A binder for this site on the biotin/lipoyl attachment domain-containing protein from Actinomycetes has to cover flexible methionines and other nonpolar side chains while accommodating nearby glutamates and a histidine, all on a surface of strands and loops.

Target sequence: MRHEVVAELPGNIWKIEVEPGARVEPGHCLLVMETMKMEIPVHAETAALVAEVRVAPGDQVAAGDVLVVLAP

Starting design, a 92-residue minibinder: DEEAREQLLTILRILYRDARRSKEQGDEDDLETFERALRSLADMLAEVYGVDISDITERFRELQRMIEENRERREIYDALIDLAEDIAEILQ

The predicted pose of the binder on its target:
Amino acid sequence: MRHEVVAELPGNIWKIEVEPGARVEPGHCLLVMETMKMEIPVHAETAALVAEVRVAPGDQVAAGDVLVVLAP
Amino acid sequence: DEEAREQLLTILRILYRDARRSKEQGDEDDLETFERALRSLADMLAEVYGVDISDITERFRELQRMIEENRERREIYDALIDLAEDIAEILQ
């Protein structure tokens, strides 16, 4: 079952650290957001395959926006 | 002001969760990122609320020395987590 990694805060996408097709483990950095001038990494919480990356550097996101889609 | 406080608390929860995960799993590179993010948050606390953060700043200096000395990883993360908890109390 696929699941969505969503933004917990509004902000800008600073860097993308993964590509579709990559395998990730818990704690693997998927991307880095910038919010309130702070760099906030977004990590995988489970082992998964990166199915989609829905954002690009420079994008502005709101809380709840999908960033990455993961598949078991 | 109240919205900003809630966003800072959310950032702090994210950092706290990530630091606890990294303490258990020992992921490379997360420690300096956590320290830097938490320092930035403490600096904003001083700017937004006018809180004297002299004690917090000195604890960051001590944390930096622990990292440079390659102190035990769990010890460094425990200090970082304690600092995050203290900053959270100021925000609440």

Helix 1 of the binder lay against target L9 and M36 and extended to target E8, H43 and E45, while helix 2 met target M36, M38 and P41. Residues below belong to the binder unless assigned to the target. All structures and outcomes were computed, and none was tested experimentally.

## Variant 1

A4R+L8H+Q25L was classified as affinity-reducing in the prediction. In helix 1, L8 had rested against target M36, while A4 and Q25 only grazed the target. The variant could not be placed reliably. A more polar histidine may suit methionine poorly, but no swap was isolated.

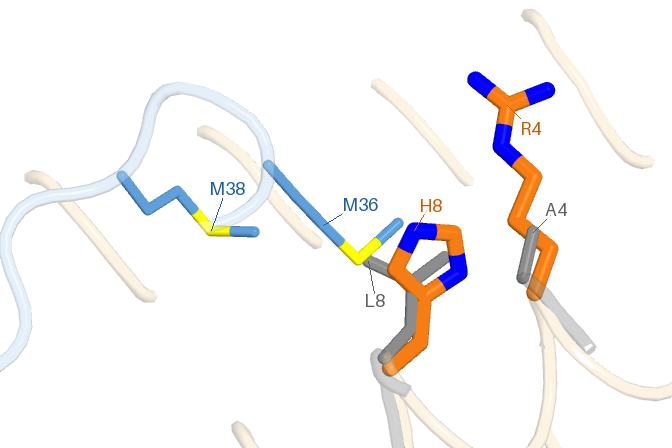
L8H and A4R near target M36 and M38, with old side chains gray, new ones orange and target residues blue. In every panel, a dashed line is a polar contact in that particular model; a bond that most other predictions lack is treated as absent in the text.

## Variant 2

Against the starting design, Q7Y+M44V sharply lowered predicted affinity. Q7 had contacted target L9 and M36, and M44 had reached the same methionine from helix 2. No dependable complex emerged, perhaps because tyrosine was too bulky or valine too short.

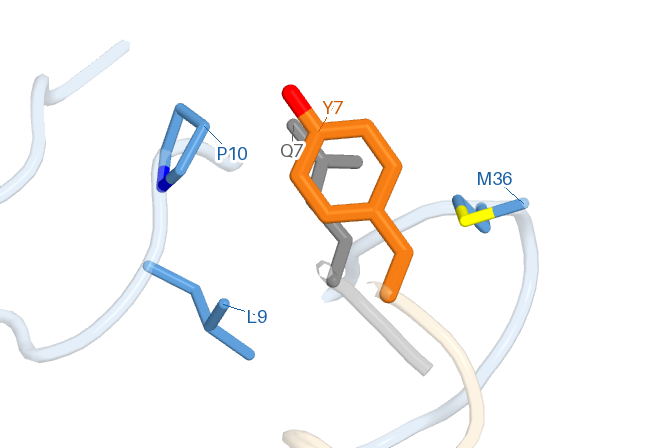
Q7Y beside target L9, P10 and M36.

## Variant 3

With Q7V+L8F+R17K, modelled binding dropped steeply. These helix 1 swaps altered both the side chains around target M36 and the arginine that formed a salt bridge with target E8. Although lysine kept the charge, the binding geometry became uncertain and the cause remained unresolved.

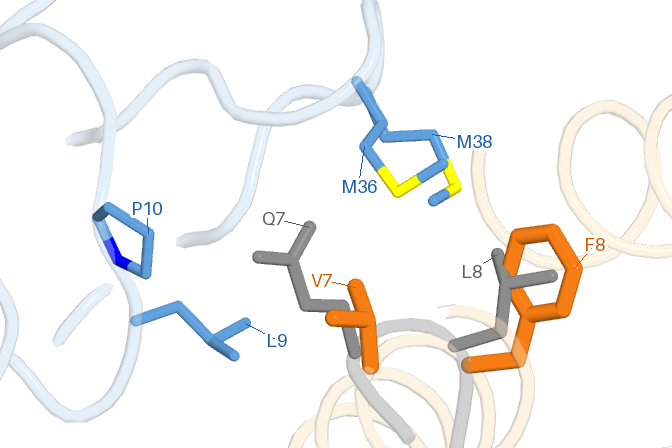
Q7V and L8F near target L9, P10, M36 and M38.

## Variant 4

S22T+D30F+A37D gave a better predicted binder and was carried forward. In helix 2, D30 had only brushed target H43, whereas F30 lay against it, plausibly because an aromatic ring covers histidine well. Position 22 still lacked a steady contact, and position 37 stayed marginal near target M38 and E39. Q7 also gained target P10.

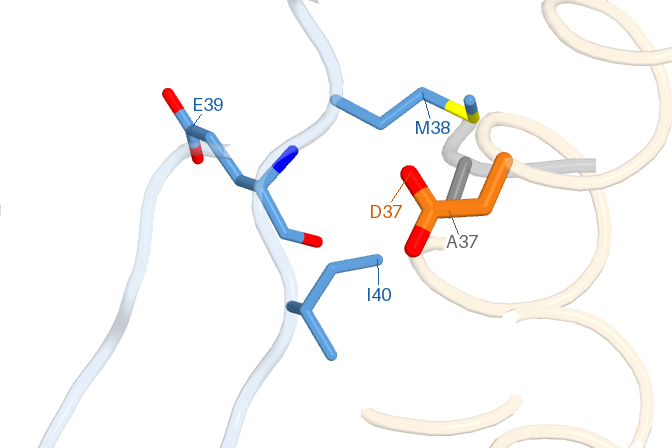
A37D beside target M38, E39 and I40.

## Variant 5

The computed effect of R17N on binding was unfavorable. R17 had formed salt bridges with target E8 and E45, but the short, neutral asparagine held no steady contact. R13 picked up target E8, apparently without making up the loss.

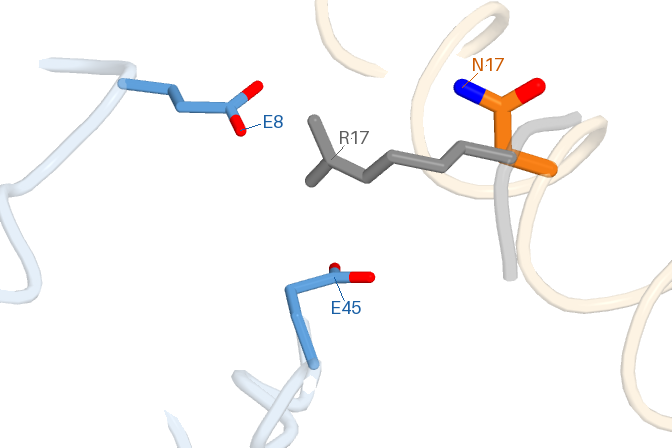
R17N with target E8 and E45.

## Variant 6

I11Y+D37Q was predicted to be strongly affinity-reducing. I11 had sat among target L9, T35, M38 and I40, while D37 was peripheral. The model found no convincing arrangement, and crowding by the large, hydroxyl-bearing ring was one possible reason.

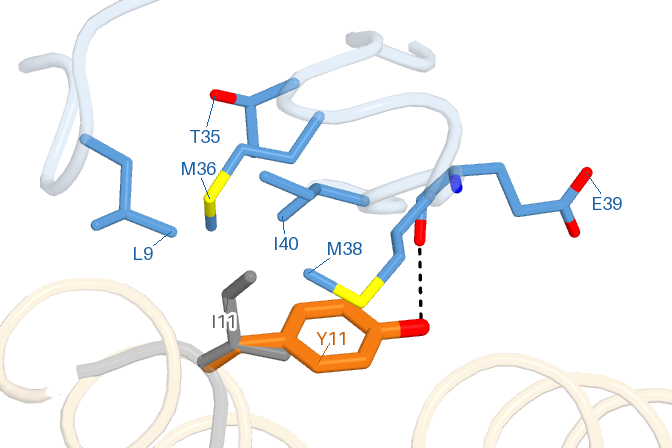
I11Y among target L9, T35, M36, M38 and I40.

## Variant 7

Relative to the best design so far, Q7M raised predicted affinity and was kept. Glutamine had touched target L9 and P10; methionine touched P10 and M36, and its flexible, nonpolar chain probably suited these neighbors better. Elsewhere, F30 gained target P41 and M44 gained target M38, while R21 lost target H43.

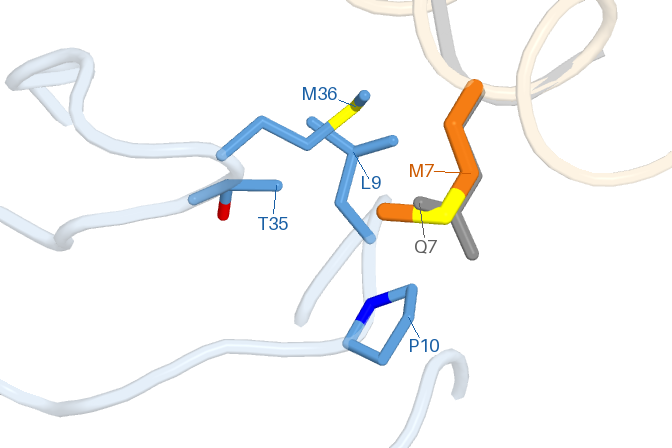
Q7M beside target L9, P10 and M36.

## Variant 8

With T10L, modelled binding held about steady, and the swap was not retained. Threonine and leucine both lay against target L9 from helix 1, so the added hydrocarbon found no new partner.

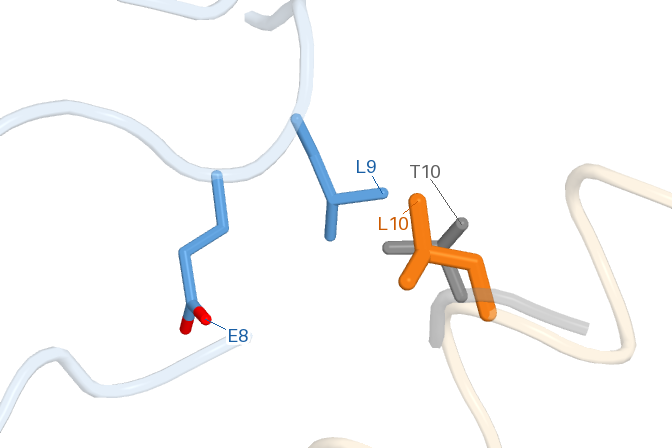
T10L beside target E8 and L9.

## Variant 9

A4K+T10I+R36Q produced a much worse predicted binder. K4 made fuller contact with target M36 than alanine had, and I10 kept target L9. In helix 2, however, neutral Q36 lost the arginine's salt bridge to target E39, a likely but unisolated contributor.

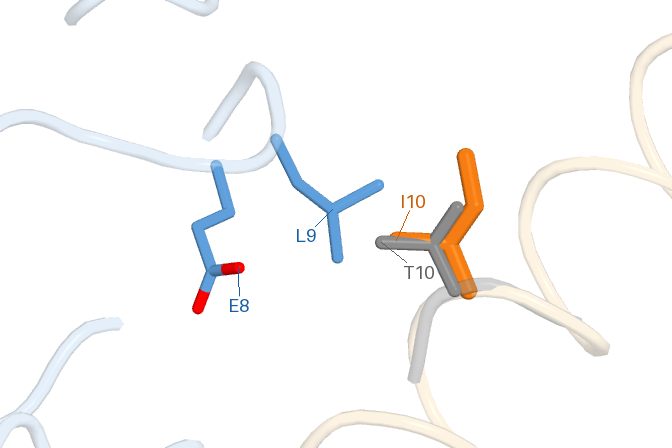
T10I beside target E8 and L9.

## Variant 10

The predicted effect of R13Y+F30Y+R36E was highly unfavorable. R13 and R36 had paired with target E8 and E39, and F30 had covered target P41. The variant had no trustworthy placement. Removing both positive charges and introducing a negative one may have weakened attraction to this acidic surface.

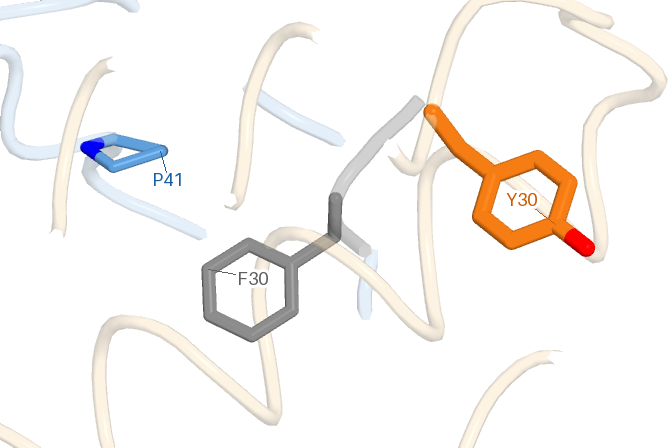
F30Y near target P41, with the variant laid onto the earlier design's pose.

## Variant 11

I11F was classed as strongly affinity-reducing by the model. Isoleucine had fitted among target L9, M38 and I40, whereas phenylalanine left the complex ill-defined. Since this ring has no hydroxyl, size or shape probably mattered here, and perhaps for I11Y too.

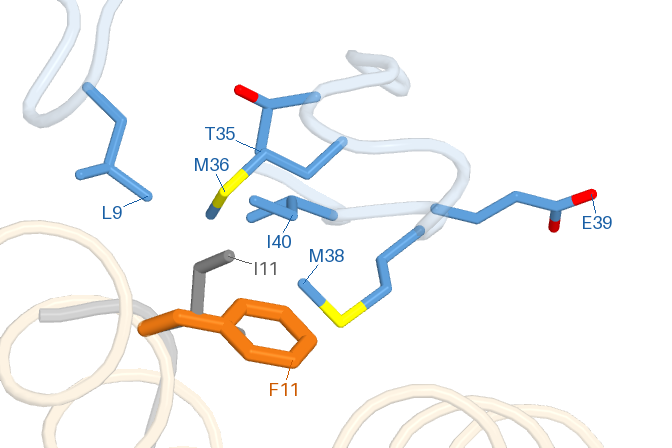
I11F among target L9, T35, M36, M38 and I40.

## Variant 12

Compared with the best design so far, I14L greatly lowered predicted affinity. In helix 1, isoleucine had touched target E8 and L9, but leucine kept only E8. The two are isomers, which suggested that the position of the branch governed the fit.

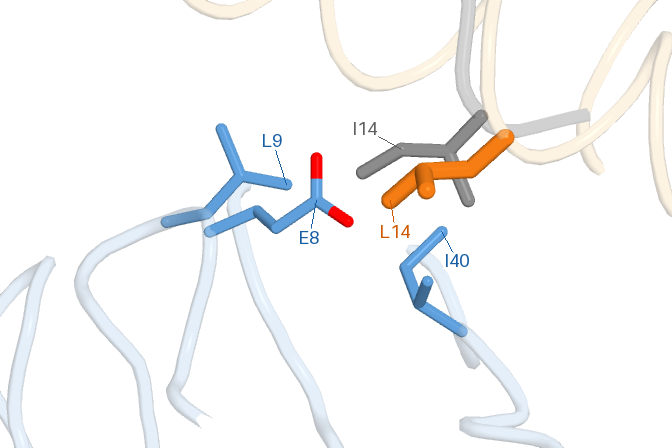
I14L beside target E8, L9 and I40.

## Variant 13

With I11M+D18S+L41V, computed binding fell markedly. M11 added target T35 and M36 to isoleucine's partners, and V41 retained target M38. S18 lost the aspartate's hydrogen bond to target H43, and T33 lost target P41. Wider contact at position 11 thus came with losses elsewhere, and no single swap could be blamed.

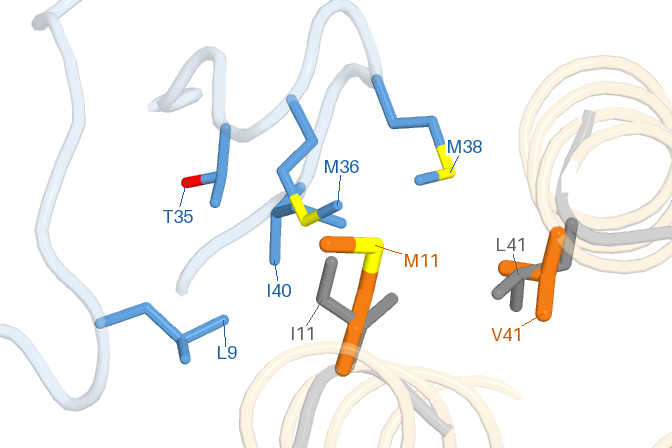
I11M and L41V near target L9, M36, M38 and I40.

## Variant 14

T10L+D18S+R21L yielded a better predicted binder and became the best design so far. L10 kept target L9, and this time S18 preserved the hydrogen bond to target H43. L21 traded a salt bridge with target E45 for side-chain packing, while T22 gained target G27 and H43. Since T10L alone had been neutral, a closer fit at this end of helix 1 may have been responsible.

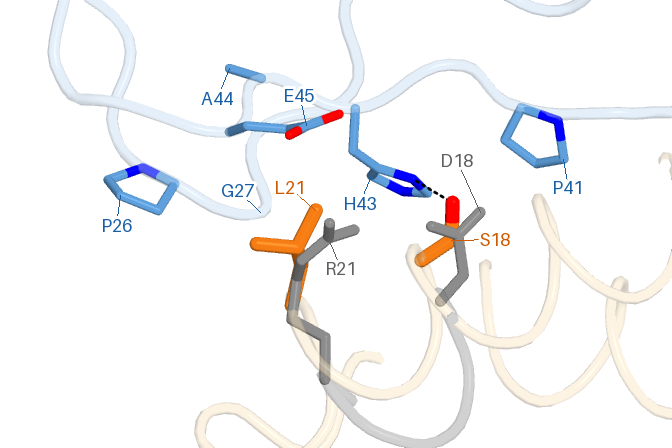
R21L and D18S near target G27, P41, H43 and E45.

## Variant 15

For M7L+R17M, the modelled effect on binding was severely unfavorable. M7 had spanned target L9, P10 and M36, and R17 had bridged target E8 and E45. No reliable complex resulted. Losing the charge at position 17 probably hurt, as with R17N, though branched L7 may also have fitted poorly.

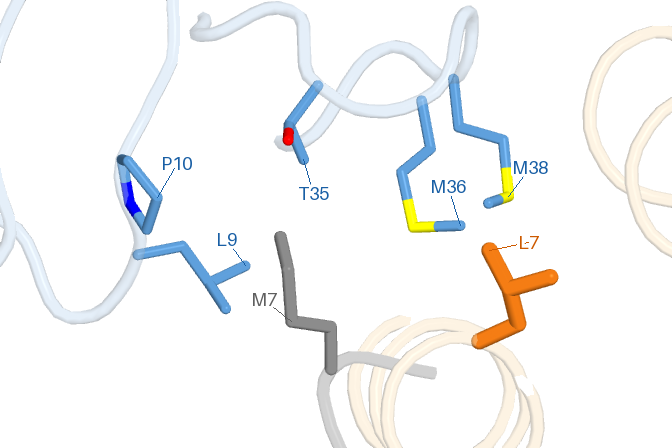
M7L near target L9, P10 and M36, with the variant laid onto the earlier design's pose.

## Variant 16

S18N+T33S+D37N was computed to be strongly affinity-reducing. The hydrogen bond from position 18 moved from target H43 to the backbone of target P41. Lacking threonine's methyl, S33 only skimmed target E39 and P41. N37 kept the bond to the target E39 backbone but lost target M38. I11 and F30 also lost partners, suggesting a generally looser fit.

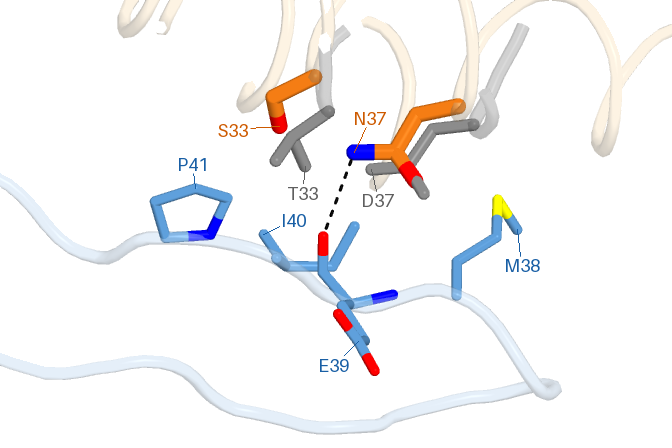
D37N and T33S beside target M38, E39 and P41.

## Variant 17

S40Q+L41A left predicted affinity near that of the best design so far and was not adopted. In helix 2, the longer Q40 added target K37 to serine's contact with target M38, while A41 largely gave up leucine's contact with that methionine. Gain and loss may have cancelled.

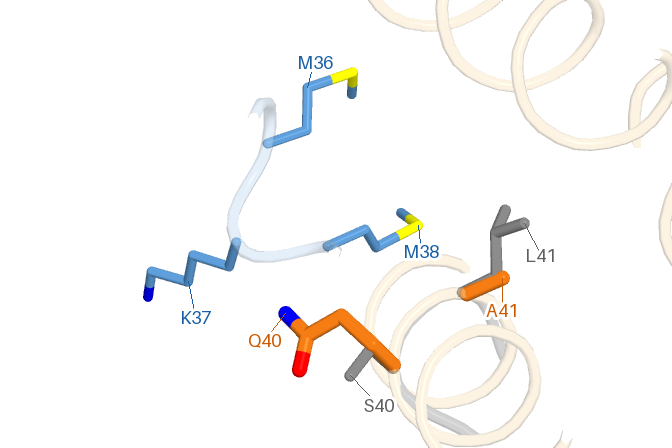
S40Q and L41A near target M36, K37 and M38.

## Variant 18

With S40Q+I81M, modelled binding rose, and both swaps were kept. Q40 lay against target M38 as serine had, now with L41 intact. Position 81, in helix 4, had no steady target contact before or after. The contacts did not explain the gain.

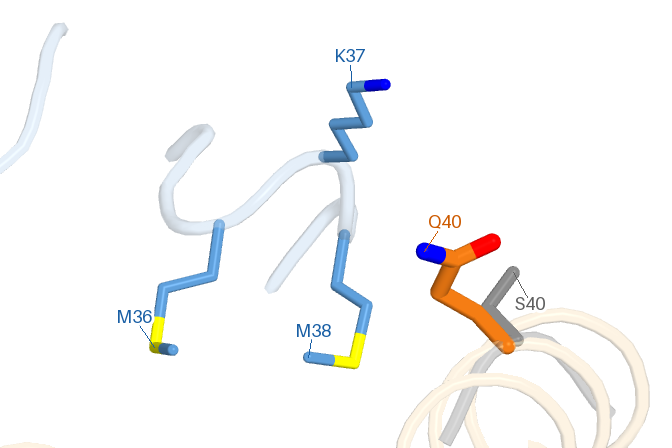
S40Q near target M36, K37 and M38.

## What the predictions favored

Variant 18 was the best design overall, predicted to bind far better than the start and with a confidently modelled interface. It carried Q7M+T10L+D18S+R21L+S22T+D30F+A37D+S40Q+I81M.

Final sequence: DEEAREMLLLILRILYRSARLTKEQGDEDFLETFERDLRQLADMLAEVYGVDISDITERFRELQRMIEENRERREIYDALMDLAEDIAEILQ

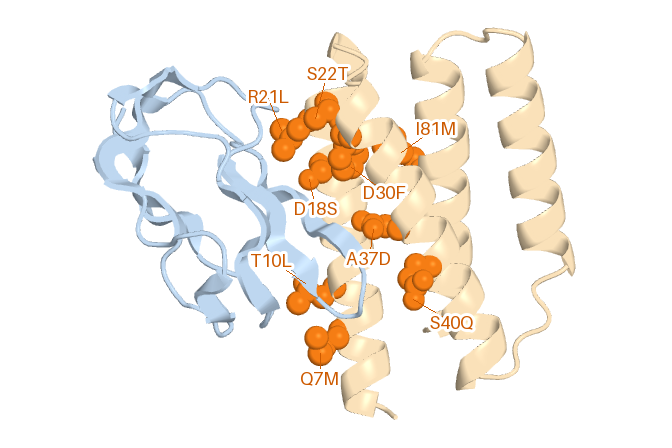
The final complex, with the target pale blue, the binder pale orange and side chains that differ from the start as orange spheres.

The predictions favored closely fitting aliphatic side chains over target L9, P10, M36, M38 and I40: flexible methionine at binder position 7 and isoleucine at 11 and 14, supported by leucines at 8 and 41. Around this patch, they favored arginine at 17 for target E8 and E45 and, less certainly, at 36 for target E39.

Support for the remaining positions came only from combined swaps. Target P41 and H43 were best served by an aromatic ring at 30, threonines at 22 and 33, and a small hydrogen-bonding residue at 18, with leucine at 21 beside target E45. Aspartate at 37 bonded to the target E39 backbone, and glutamine at 40 lay against target M38. Position 10 accepted threonine or leucine. The clearest changes to avoid, according to the predictions, were an aromatic ring at 11, leucine at 14 and loss of the positive charge at 17.